User: A lone tryptophan, amid basic and hydrophobic residues, marks this site on an Actinomycetes pyridoxamine 5'-phosphate oxidase N-terminal domain-containing protein.

The target is: MGAELDRLAAEKYLVLTTFRKSGVAVPTPVWAARDGDELVVWSARKAGKVKRIRNSGRVELTACDARGKRTHGGTVPGTARLLDDEGSQRARDTIKRKYGLVGHVSMFFSELRGKDRTIGIAVTLEE

The starting 85-residue minibinder is: HSEDDEELSEEEEKEDQRRMEEHRKYVVPHYERLERISEKLKEVARMAKASGGGGLGDPEALAKFKAALAELLQTMKEMAKLPPQ

How are edits to the binder judged?

Expert: Each step is compared with the incumbent, the best design so far. Structures and outcomes alike come from computational prediction, not measurement.

User: Is p.Arg19Glu/p.Arg24Glu/p.Leu72Trp predicted to strengthen or weaken binding?

Expert: It is predicted to weaken it greatly. In the incumbent, first-helix Arg19 and Arg24 lie against target Lys46 and Lys69, while second-helix Leu72 meets target Leu101. The variant has no reliable placement, and the charge reversals cannot be separated from the added bulk.

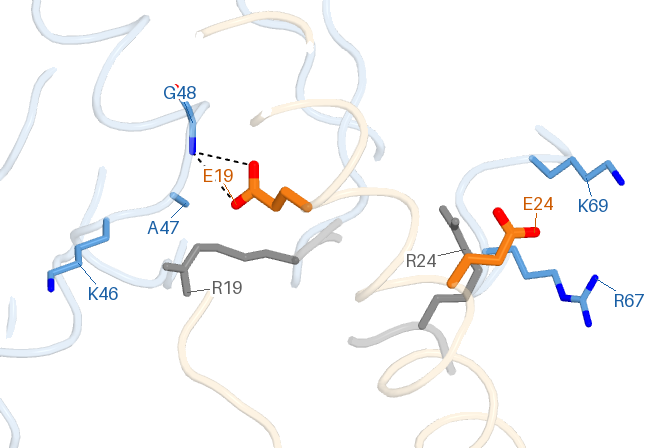
The p.Arg19Glu/p.Arg24Glu edits near target Lys46, Arg67 and Lys69, with old side chains gray, new ones orange and target residues blue. Throughout, dashed lines are the polar contacts of just the one model drawn; only those that persist from model to model count as bonds in the text.

User: Would p.Pro84Asp count as affinity-maturing?

Expert: No, predicted affinity stays flat, so the incumbent stands. Either residue in this tail position only grazes target Arg113 and Arg117, and the acid gains no salt bridge.

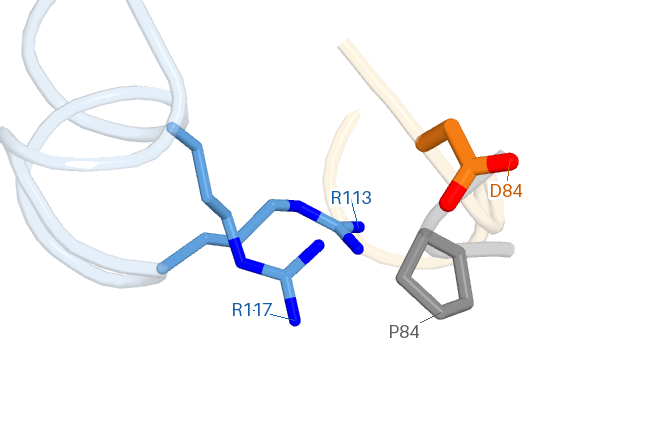
The p.Pro84Asp edit beside target Arg113 and Arg117.

User: Is the effect of p.Tyr31Trp on affinity positive, negative or null?

Expert: Null, as modelled, and tyrosine stays. Both rings reach from the first helix to target Trp31 and Val102. The indole swaps packing against target Ser106 for a hydrogen bond, apparently an even trade.

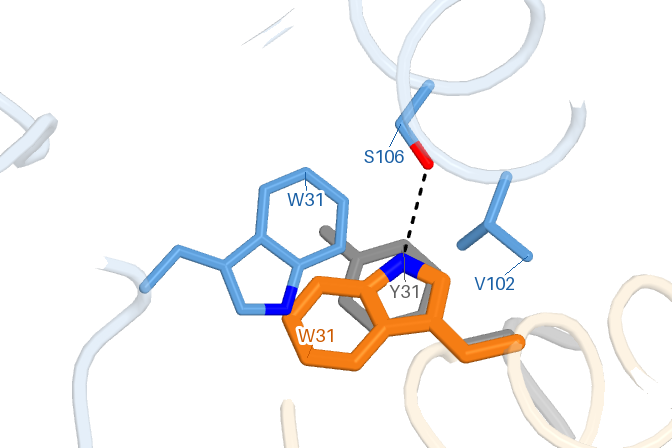
The p.Tyr31Trp edit with target Trp31, Val102 and Ser106.

User: Suppose p.Leu8Glu were present. Would this be a poorer binder?

Expert: Yes, it is predicted to be poorer. Binder Leu8, in the leading loop, rests against target Gly48 and Lys51. Glutamate instead pairs with target Arg52, which loses its salt bridge to binder Glu13, suggesting that the acids compete for one partner.

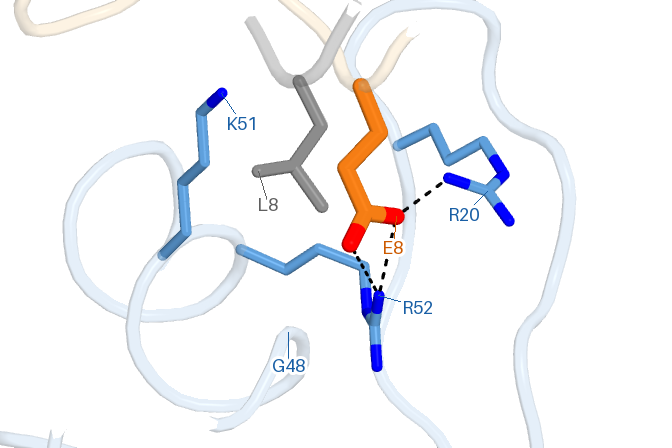
The p.Leu8Glu edit among target Gly48, Lys51 and Arg52.

User: Where does p.Leu34Lys/p.Leu72Arg/p.Leu82Lys land relative to the incumbent?

Expert: Far below it in predicted binding. Binder Leu34 and Leu72 normally cover target Leu101, Val102 and Val105, and the tail's Leu82 backbone bonds to target Arg113. No dependable complex emerges. Placing charges against a greasy patch on a basic target is plausibly costly, though no edit is isolated.

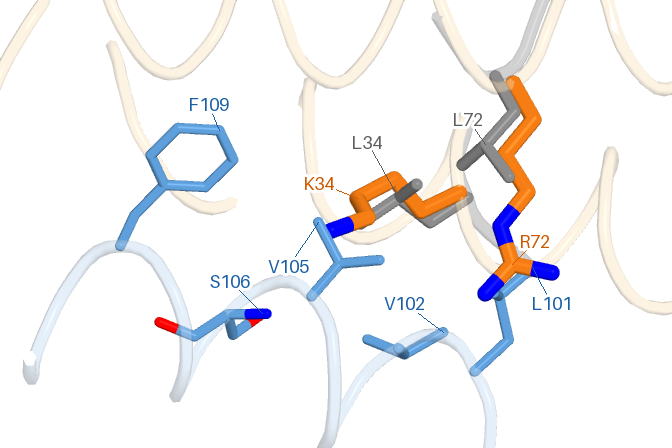
The p.Leu34Lys/p.Leu72Arg edits laid onto the earlier pose, near target Leu101, Val102 and Val105.

User: Does p.Asp16Glu outperform the incumbent at binding?

Expert: Yes, it is predicted to, and it becomes the incumbent. This first-helix acid keeps its hydrogen bond to the target Gly48 backbone, but loses its packing there and its salt bridge to target Arg52. Meanwhile binder Glu7 and Leu8 gain bonds to target Arg20, and binder Asp4 to target Arg54. The longer side chain may let the leading loop settle better.

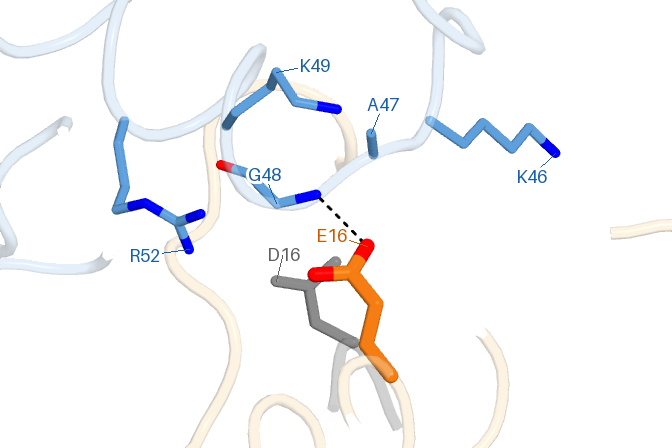
The p.Asp16Glu edit near target Gly48 and Arg52.

User: Should p.Glu7Phe/p.Leu8Val/p.Glu13Pro strengthen or weaken binding?

Expert: The prediction is a severe weakening. The incumbent's Glu7 and Glu13 both pair with target Arg20, and its Leu8 lies against target Lys51. The variant cannot be placed with confidence. Removing the acids, shortening the leucine and putting proline in a helix could each contribute.

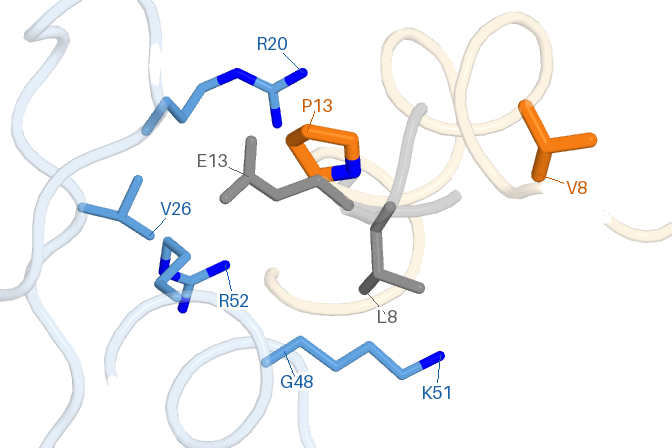
The p.Leu8Val/p.Glu13Pro edits overlaid on the earlier pose, with target Arg20, Lys51 and Arg52.

User: Would p.Leu8Glu/p.Tyr31Glu/p.Leu34Glu mature affinity?

Expert: No, it sharply erodes predicted affinity, and the binding geometry becomes uncertain. Binder Tyr31 and Leu34 ordinarily cover target Trp31, Leu101, Val102 and Val105, a nonpolar surface that probably suits carboxylates badly. The blame may be shared, since p.Leu8Glu alone hurts the starting design.

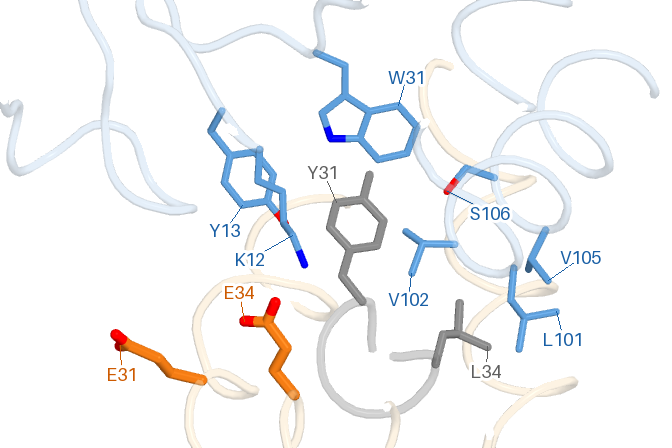
The p.Tyr31Glu/p.Leu34Glu edits set on the earlier pose, facing target Trp31, Leu101, Val102 and Val105.

User: Is the effect of p.Glu7Gln/p.Leu34Ile/p.Pro84Tyr positive, negative or null?

Expert: Negative for computed affinity. Binder Gln7 still holds target Lys21 but loses the salt bridge to target Arg20, while binder Ile34 and Tyr84 keep their predecessors' partners. The lost charge is a reasonable suspect, though this step does not isolate it.

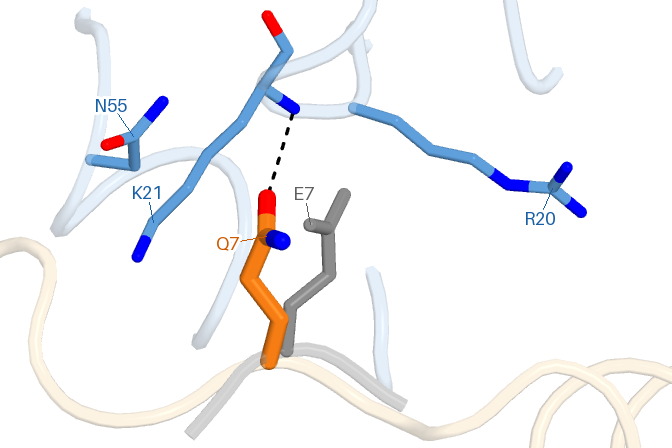
The p.Glu7Gln edit beside target Arg20 and Lys21.

User: Suppose the binder carried p.Glu6Asp/p.Glu10Phe/p.Glu13Met. Would it be poorer?

Expert: Yes, much poorer by prediction, and it shifts on the target. Binder Asp6 now touches target Lys21, but binder Phe10 finds no lasting partner. At binder position 13, methionine only brushes target Arg20, where glutamate bridges both it and target Arg52. Losing those bridges may matter most.

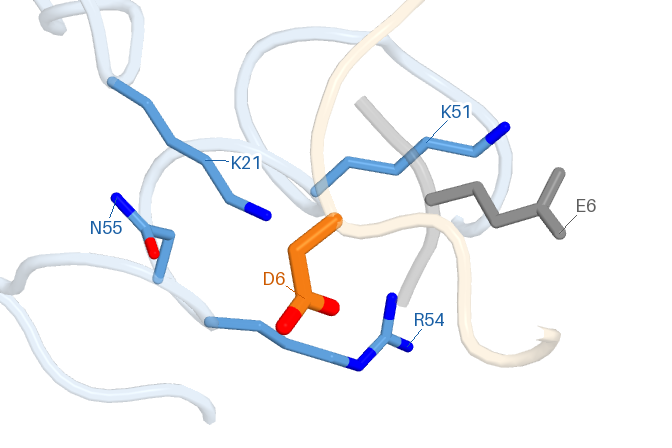
The p.Glu6Asp edit near target Lys21 and Lys51.

User: Where does p.Tyr31Trp land against the incumbent that carries Glu16?

Expert: Above it in predicted binding, so it is carried forward. The larger ring keeps target Trp31 and Val102 and also reaches target Tyr13, while binder Arg24 gains a hydrogen bond to the target Pro29 backbone. The same edit is neutral alongside binder Asp16, so its value appears to depend on how the rest of the helix sits.

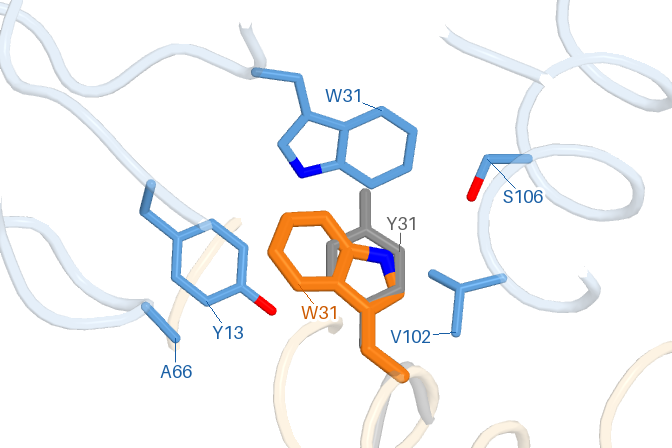
The p.Tyr31Trp edit with target Tyr13, Trp31 and Val102.

User: Does p.Met20Glu outperform this incumbent?

Expert: No, they are expected to bind alike, and methionine stays. Binder Met20 leans from the first helix onto target Thr28, whereas glutamate hardly reaches target Thr28 or Lys49. That packing may matter little, or new backbone bonds from the leading loop may compensate.

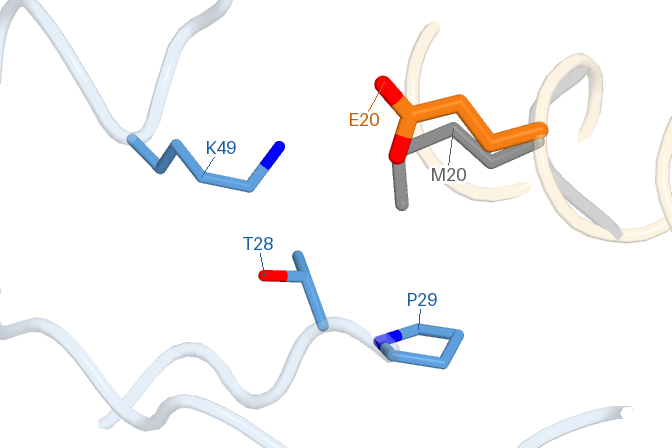
The p.Met20Glu edit near target Thr28 and Lys49.

User: Is p.Glu13Asp predicted to strengthen or weaken binding?

Expert: Neither; predicted binding stays about the same, and the edit is set aside. Aspartate gives up packing against target Arg20 and Val26 but keeps the salt bridges to target Arg20 and Arg52. Charge seems to count for more than length here.

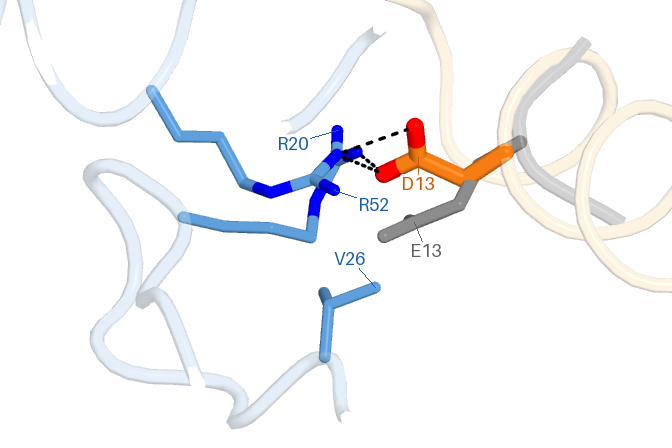
The p.Glu13Asp edit with target Arg20, Val26 and Arg52.

User: Would p.Leu8Asn be considered affinity-maturing?

Expert: No, modelled affinity is flat, so leucine remains. Asparagine preserves the backbone bond to target Arg20 and replaces packing against target Gly48 and Lys51 with a hydrogen bond to that lysine, seemingly a fair exchange.

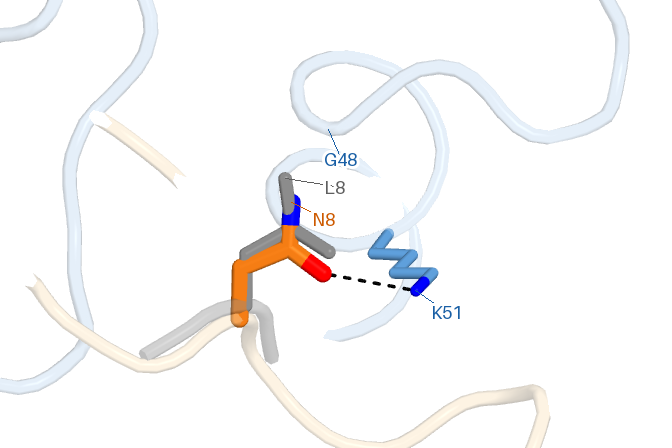
The p.Leu8Asn edit beside target Gly48 and Lys51.

User: Is the effect of p.Tyr26Leu/p.His30Tyr/p.Phe65Leu positive, negative or null?

Expert: Positive for predicted affinity, and all three enter the incumbent. Binder positions 26 and 30 lie in the first helix and 65 in the second, and none steadily touches the target before or after. Binder Glu21 gains a salt bridge to target Arg67, although binder Lys25 also brings a like charge near it. The helices may pack differently, but the contacts do not settle the cause or single out an edit.

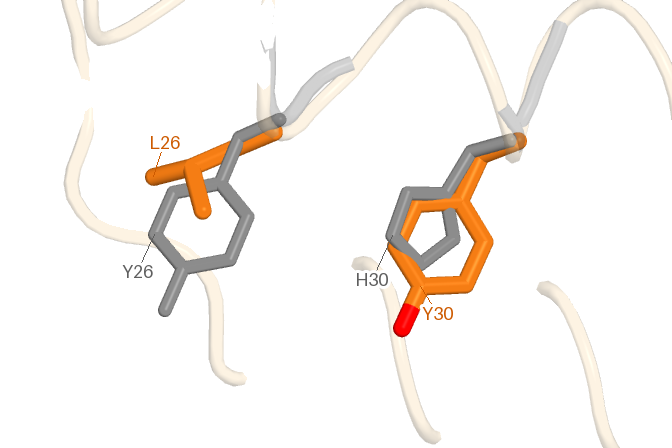
The p.Tyr26Leu/p.His30Tyr edits, with no target residue close enough to draw.

User: Suppose p.Leu8Ser were present. Would binding suffer?

Expert: No, it is predicted to be about as good as before, and the incumbent stands. Like asparagine, serine trades leucine's packing for a hydrogen bond to target Lys51 and keeps the backbone bond to target Arg20.

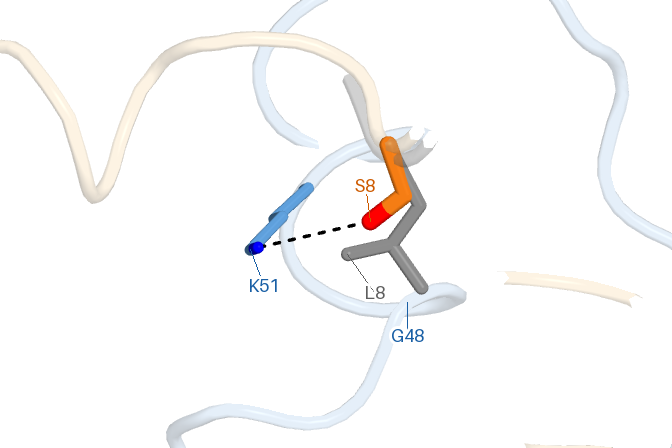
The p.Leu8Ser edit beside target Gly48 and Lys51.

User: Where does p.Glu10Arg land relative to the incumbent?

Expert: On par in computed binding, so it is not adopted. Binder Glu10, early in the first helix, only skims target Arg20. Arginine lies against that residue, and the added contact may offset the repulsion between like charges.

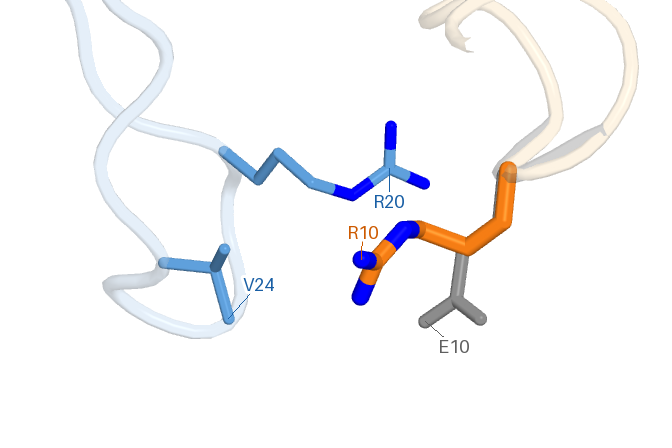
The p.Glu10Arg edit near target Arg20 and Val24.

User: Which design comes out best overall?

Expert: The one carrying p.Asp16Glu/p.Tyr26Leu/p.His30Tyr/p.Tyr31Trp/p.Phe65Leu. It is predicted to bind far better than the start, with a confidently modelled interface.

Its sequence is: HSEDDEELSEEEEKEEQRRMEEHRKLVVPYWERLERISEKLKEVARMAKASGGGGLGDPEALAKLKAALAELLQTMKEMAKLPPQ

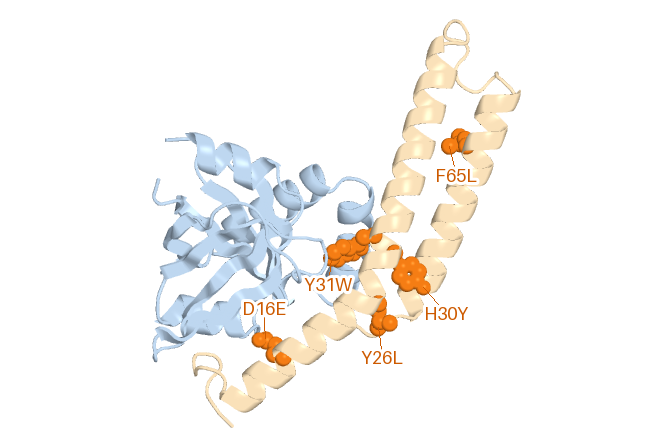
The whole final complex, with the target pale blue, the binder pale orange and side chains that differ from the start as orange spheres.

User: What does this target want from a binder?

Expert: The predictions favor acids facing its basic patch: binder Glu7 against target Arg20, and glutamate or aspartate at binder position 13 between target Arg20 and Arg52. At binder position 16, beside target Gly48, they prefer glutamate to aspartate. Binder position 8 accepts leucine, asparagine or serine, while positions 10, 20 and 84 tolerate the single edits tried.

On the nonpolar surface, they favor binder Trp31 against target Tyr13, Trp31 and Val102, given binder Glu16. Binder Leu34, Ile37, Leu72, Met76 and Met79 cover the target helix from Leu101 to Phe109. Away from the interface, binder Leu26, Tyr30 and Leu65 are favored as a set.

The predictions argue against glutamate at binder position 8. They also disfavor removing the acids at 7 and 13, charging the hydrophobic face, or reversing the charges at 19 and 24 while enlarging 72, though these warnings rest on combined edits.